Side-chain swaps in a minibinder for a bacterial globin

The target is a globin domain-containing protein from Sphingomonadaceae.

Target sequence: MTPHQINLVKTTFVYALPISDAVAADFYDRLFAACPHLRKLFAMDMTAQRQKLMMTLTAIVADLDNLDQLVPMVAELARRHVGYGARDEHYAPVGAALVETLRNALGPRFTSDVEAAWGAAYGLLSSAMIQATRKAA

Starting binder sequence: KKSLIDLVGEFFEEFAKHFPDLGKAVKKAYKIAKEQFPSREFAIFFRKIIKLLLSVAKDEGISSEEFEEIKKYAFEL

Structure prediction before any mutation:
């Protein structure tokens, strides 16, 4: 990712923060619409899960330019997802749901440059998670 | 002396002087999050937000003096 792309992700994420619960709710609605079988991997009470999502995203976004902190965090996240039953094929639908959620939340702020920046950030994250999963195996 | 909550609020007030639109957004998020998170999780969450905002401030073309003023508020955290 370029420094400019990292900055775009960080600034647009701040604009999403005031509506973070609604953002998380929209994300899970979109994910479960695209992949209904994933719903059984989550608890019935989604309130805590929505909070965990936003806390996890905050930590990742804050450290996009700090690989020493990002790599261990991503490895931990990957291990937890394997334990939940997540598979490599789930990363593409998750990415699509994330991008569409941000498009809806950010409106005019979600320019093509912003979309490309978030795509690059998610590509980095998903690739690192897949690698961490394979190394742990 | 000052609570972590008070220090976070002071950082956001100083940040907003230099970045009014981003500052408004983060102050709104801060107010909402105070109601939803226990104190420990609030602290962890907003330390990450402050780190993020410092990165944005460094990259957004404010003067070195302005950046150091913002950074002073983060140092106490």

All structures and binding outcomes here are computed predictions, and none has been measured.

The first candidate carries Ala29→Ile in the binder's second helix and is a poorer predicted binder than the starting design, which serves as the reference. Ala29 rests against the target's Leu17 and Pro18. With isoleucine the model finds no reliable binding arrangement, perhaps because a branched side chain cannot fit where a methyl group sat.

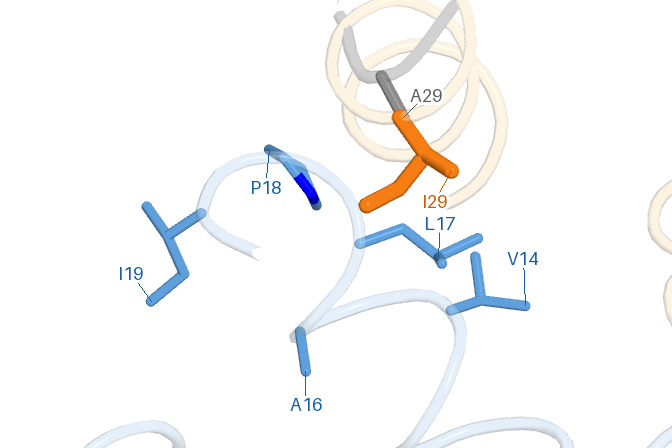
Ala29→Ile is overlaid on the reference pose near the target's Leu17 and Pro18, with the old side chain gray, the new one orange and target residues blue. Throughout, dashed lines are the polar contacts of just the one model drawn; a bond that most other predictions lack is treated as absent in the text.

Asp21→Val, earlier in the same helix, ranks far lower. The binder's aspartate lies against the target's Tyr15, and the valine version cannot be placed with confidence. Valine removes a charge and is less suited to a helix, but the contacts do not reveal whether either matters.

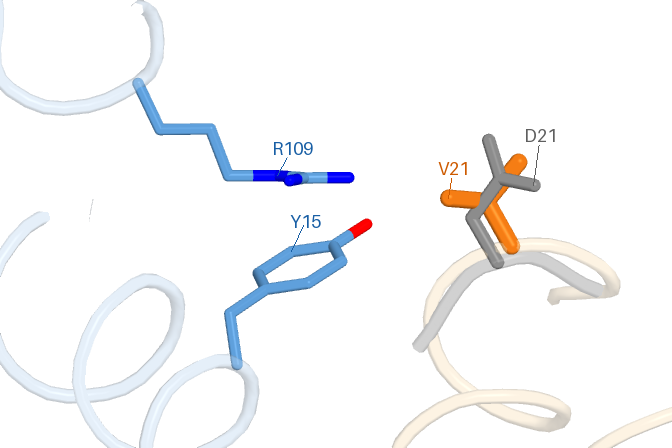
Asp21→Val is shown with the target's Tyr15 and Arg109.

With Ser55→Asp in the third helix, the binder is less likely to bind, by the model. Ser55 touches and hydrogen-bonds to the target's Lys10. Aspartate might seem a natural partner for lysine, yet the pose becomes uncertain. A larger, charged group may be hard to accommodate here.

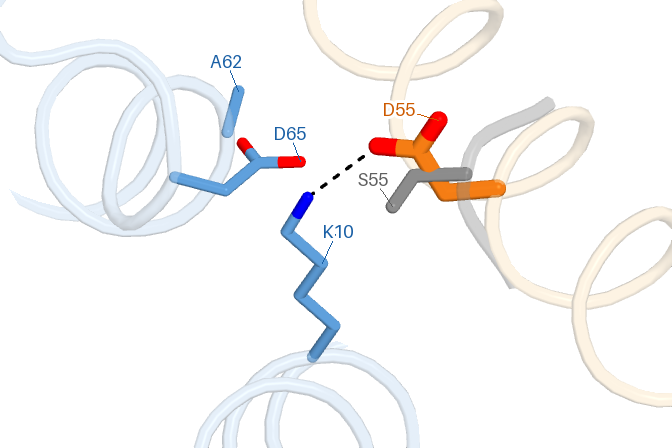
Ser55→Asp is shown with the target's Lys10, Ala62 and Asp65.

Combining Phe37→Leu with Lys51→Pro gives a much poorer predicted binder. In the reference, loop residue Phe37 covers the target's Gln51 and Met55, while Lys51 forms a salt bridge with the target's Asp63. No dependable pose remains. Proline removes the charge and probably distorts the third helix, though this candidate cannot separate the two swaps.

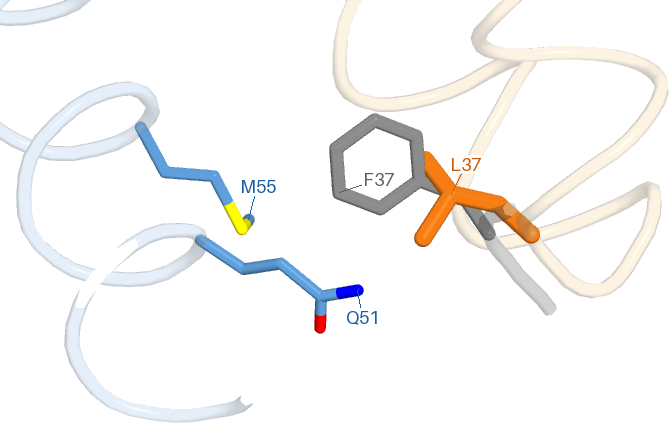
Phe37→Leu is overlaid on the reference pose beside the target's Gln51 and Met55.

Phe45→Met, in the third helix, is predicted to stabilize the complex. Phenylalanine presses on the target's Met55 and Thr58, whereas methionine only grazes these two and Leu17. The contacts do not explain the gain, although a flexible chain may settle more easily than a rigid ring. This candidate becomes the reference.

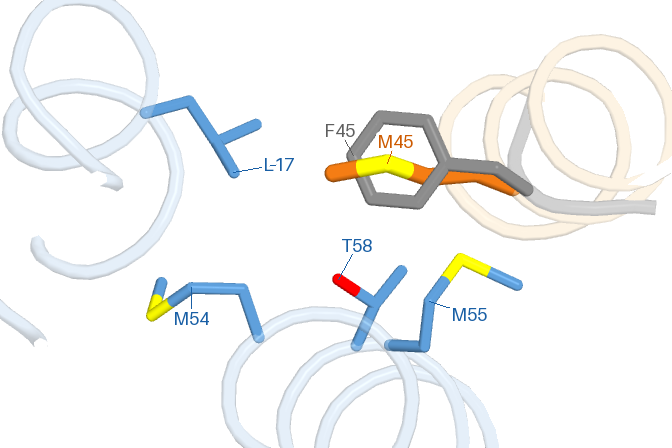
Phe45→Met is shown with the target's Leu17, Met54, Met55 and Thr58.

Val56→Ile ranks about level with the new reference. Valine touches the target's Thr11, and isoleucine, one carbon larger, reaches Lys10 as well. The added contact brings no clear predicted benefit, so valine stays.

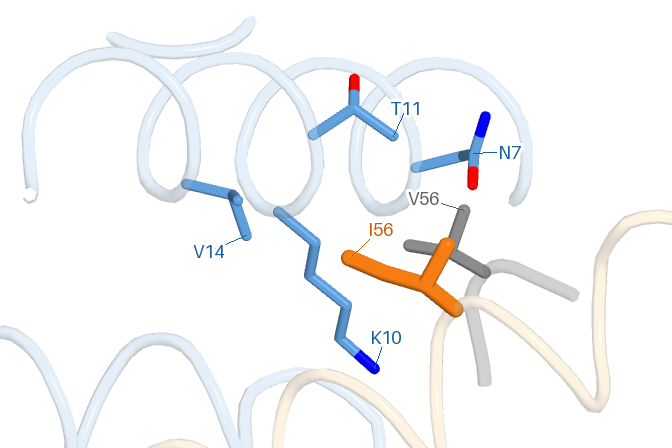
Val56→Ile is shown with the target's Asn7, Lys10, Thr11 and Val14.

Ala33→Phe and Lys48→Asn together make a better predicted binder. Ala33, in the second helix, has no consistent contact, but phenylalanine reaches the target's Leu17 and Ser20. Lys48, in the third, merely brushes the target's Thr58, Ala62 and Asp63, while the shorter asparagine settles against Thr58 and Ala59. Elsewhere, the binder's Ala25 replaces its Leu53 in touching the target's Val14. The ring may cover exposed nonpolar surface and the amide may fit more closely, but neither can be credited alone. Both enter the reference.

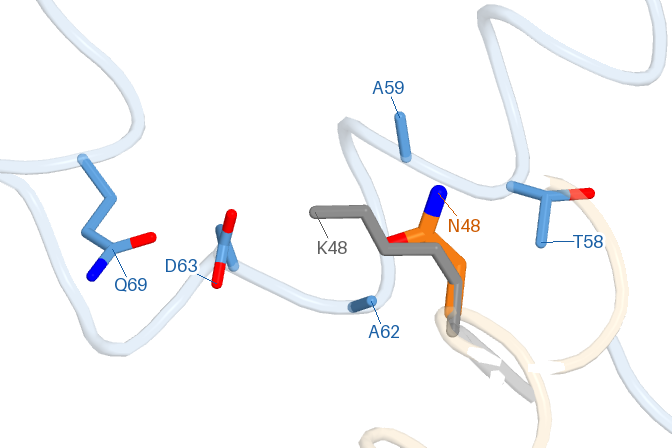
Lys48→Asn is shown with the target's Thr58, Ala59, Ala62, Asp63 and Gln69.

Val56→Ile, made in this new background, ranks higher. Isoleucine again adds the target's Lys10 to the Thr11 contact. This time the binder's Leu52 also gains the target's Val14, and its Asp59 forms a hydrogen bond to the target's Asn7 and a salt bridge with Lys10, while a few packing contacts lapse. The value of a swap thus appears to depend on the surrounding sequence. Ile56 is carried forward.

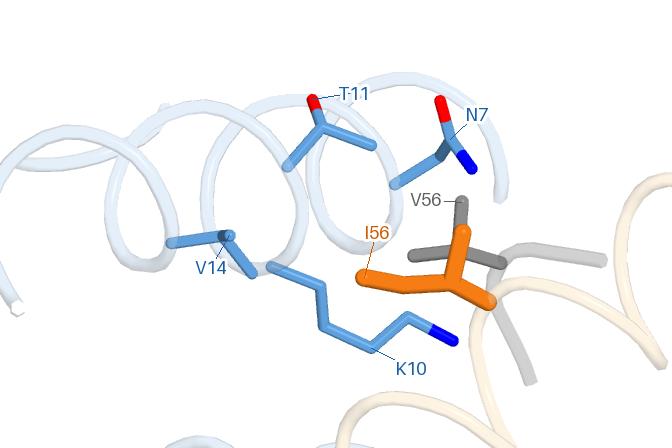
Val56→Ile is shown in the updated binder beside the target's Asn7, Lys10, Thr11 and Val14.

Ile44→Glu, in the third helix, is predicted to destabilize the complex greatly. Both side chains touch the target's Met55, but glutamate brings a charge to a nonpolar partner, probably at the cost of shedding water without compensation. The binder's Asp59 also loses its bonds to the target's Asn7 and Lys10.

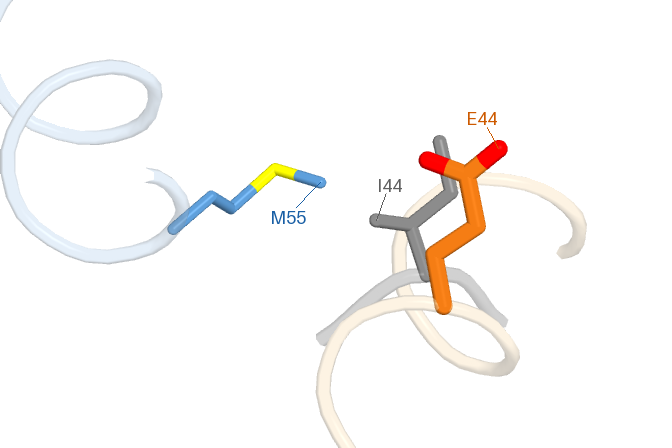
Ile44→Glu is shown with the target's Met55.

A candidate with Ala25→Leu is less likely to bind, by the model. Alanine sits in the second helix against the target's Tyr15 and Pro18, and leucine adds Val14. However, the binder's Asp21 loses Tyr15 and its Leu52 loses Val14. The larger side chain seems to win its contact by displacing others.

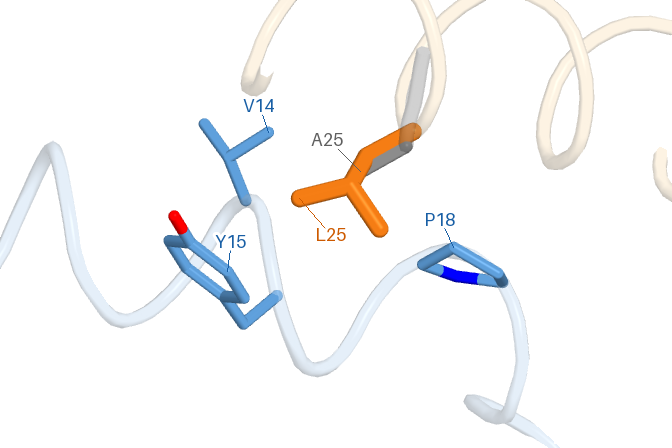
Ala25→Leu is shown with the target's Val14, Tyr15 and Pro18.

Glu41→Asp leaves predicted binding essentially unchanged. Either acid touches the target's Met55 from the third helix, suggesting that one carbon of length matters little here. The reference keeps glutamate.

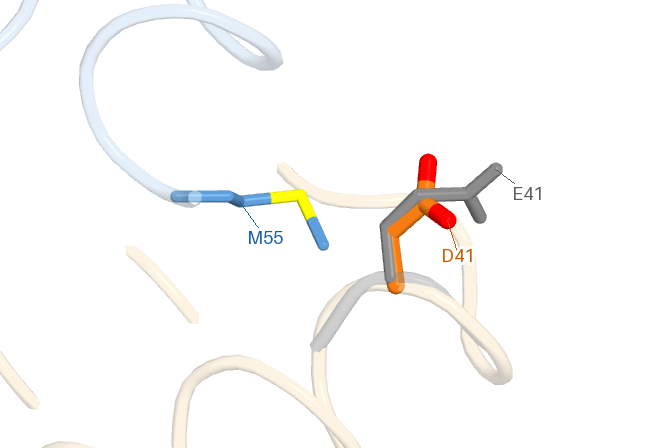
Glu41→Asp is shown with the target's Met55.

The ranking also holds about steady with Lys28→Gln, in the second helix. Both residues lie against the target's Pro18, so the contact probably relies on their carbon chains more than on charge. Lysine is retained.

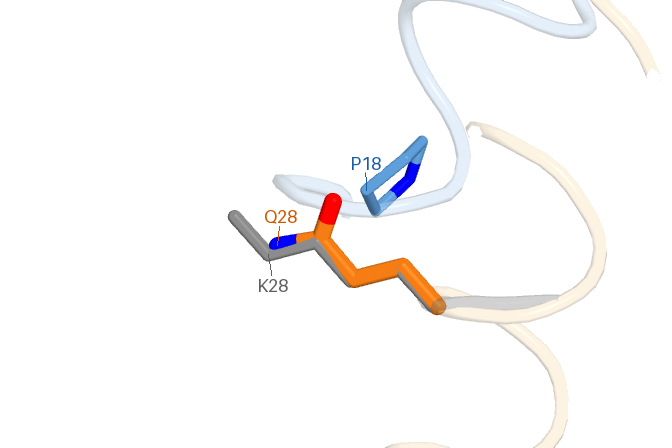
Lys28→Gln is shown with the target's Pro18.

Leu52→Met yields a poorer predicted binder. From the third helix, leucine contacts the target's Lys10, Val14, Val61 and Ala62. Methionine keeps the last two but trades the first two for Phe13 and Thr58, and the binder's Asp59 loses its bonds to Asn7 and Lys10. Although neighbors pick up some packing, leucine's compact, branched shape appears to suit this site better.

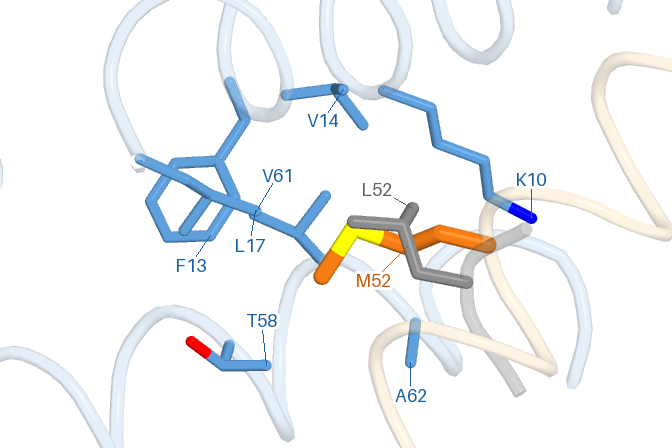
Leu52→Met is shown with the target's Lys10, Phe13, Val14, Leu17, Thr58, Val61 and Ala62.

Pairing Lys28→Gln with Phe37→Leu lowers the ranking. Gln28 preserves the contact with the target's Pro18, while Leu37 keeps Gln51 but no longer reaches Met55. The backbone hydrogen bond between the binder's Gln36 and the target's Gln51 disappears, as do the Asp59 bonds to Asn7 and Lys10. Since Lys28→Gln alone changes little, losing the aromatic ring is the likelier cause.

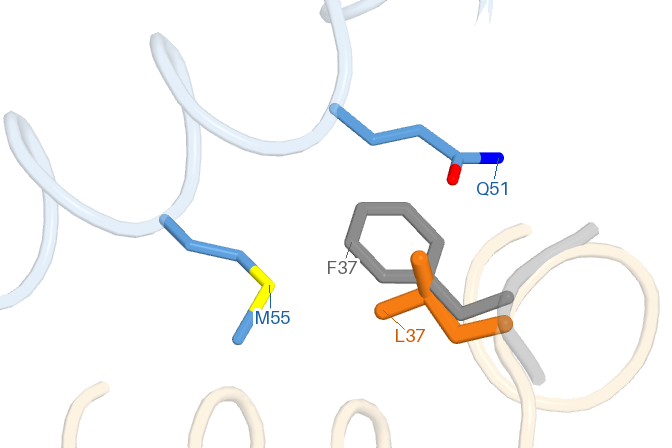
Phe37→Leu is shown with the target's Gln51 and Met55.

Ala25→Leu together with Glu41→Asp ranks far below the reference. Asp41 still touches the target's Met55, and Leu25 again adds Val14 while the binder's Asp21 and Leu52 lose the same contacts as before. Now the binder's Leu22 also loses the target's Thr11, and a few gains in the third helix do not compensate. Crowding at position 25 probably contributes, but the contacts do not fully explain why the pair fares worse than leucine alone.

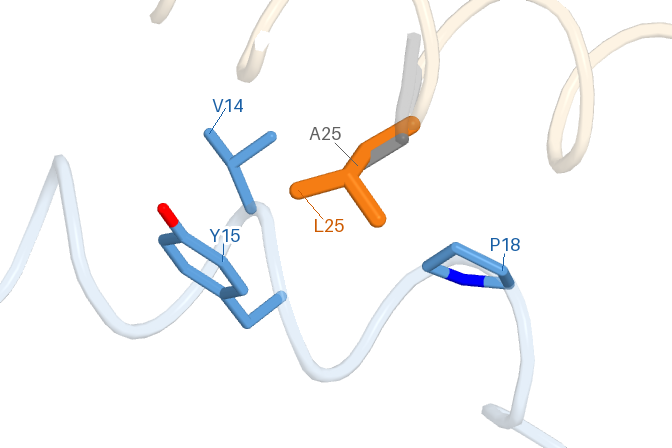
Ala25→Leu is shown in the double variant with the target's Val14, Tyr15 and Pro18.

Leu52→Tyr makes the binder far less likely to bind, by the model. Leucine's fit among the target's Lys10, Val14, Val61 and Ala62 gives way to an uncertain pose. A bulky ring with a polar hydroxyl probably fits this largely nonpolar site poorly, consistent with the preference for leucine's shape over methionine's.

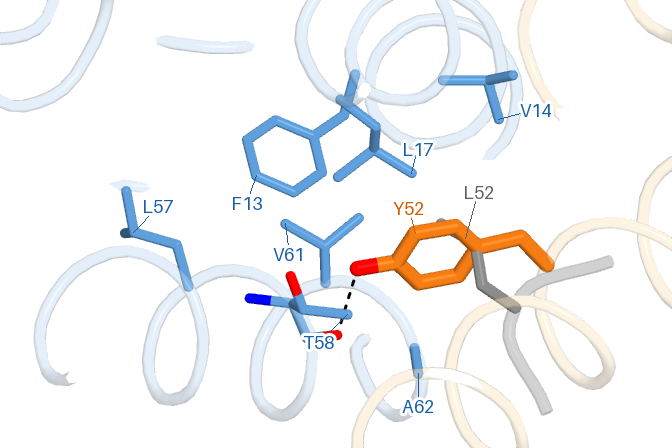
Leu52→Tyr is shown with the target's Phe13, Val14, Leu17, Leu57, Thr58, Val61 and Ala62.

The best design is therefore the reference carrying Ala33→Phe, Phe45→Met, Lys48→Asn and Val56→Ile. It is a far better predicted binder than the starting design, and its interface is modelled with confidence.

Final binder sequence: KKSLIDLVGEFFEEFAKHFPDLGKAVKKAYKIFKEQFPSREFAIMFRNIIKLLLSIAKDEGISSEEFEEIKKYAFEL

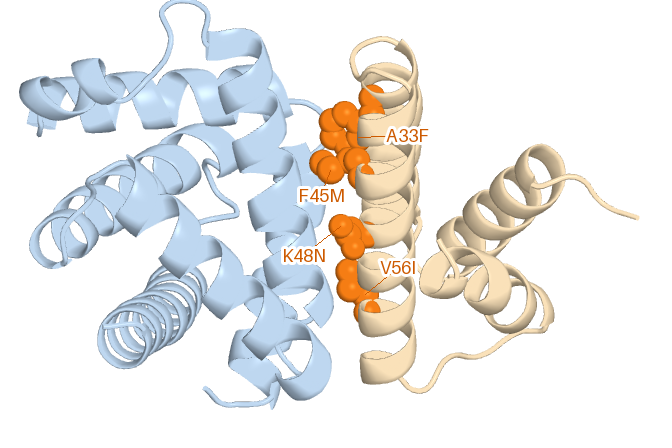
The final complex has the target in pale blue, the binder in pale orange and the changed side chains as orange spheres.

Against this target, the predictions favor closely fitted, mostly nonpolar side chains. The binder's second helix does best with small alanines at 25 and 29, facing the target's Tyr15, Leu17 and Pro18, and with Asp21 and Leu22 beside Tyr15. The target's Met55 is well served by aromatic Phe37, nonpolar Ile44 and flexible Met45, which in the final design also packs against Met54 and Thr58. Phe33 and Asn48 are favored as a pair. Leucine is preferred at 52, between the target's Val14 and Val61, and isoleucine at 56 once the other retained swaps are present.

Polar contacts complete the modelled interface: the binder's Ser55 and Asp59 bond to the target's Lys10, Asp59 also to Asn7, and Lys51 to Asp63. Binder positions 28 and 41 each tolerate a conservative swap. The predictions argue against added bulk at 25 or 29, valine at 21, an acid at 44 or 55, methionine or tyrosine at 52, and probably leucine at 37 or proline within the third helix. An extra contact is a poor bargain when it displaces those already in place.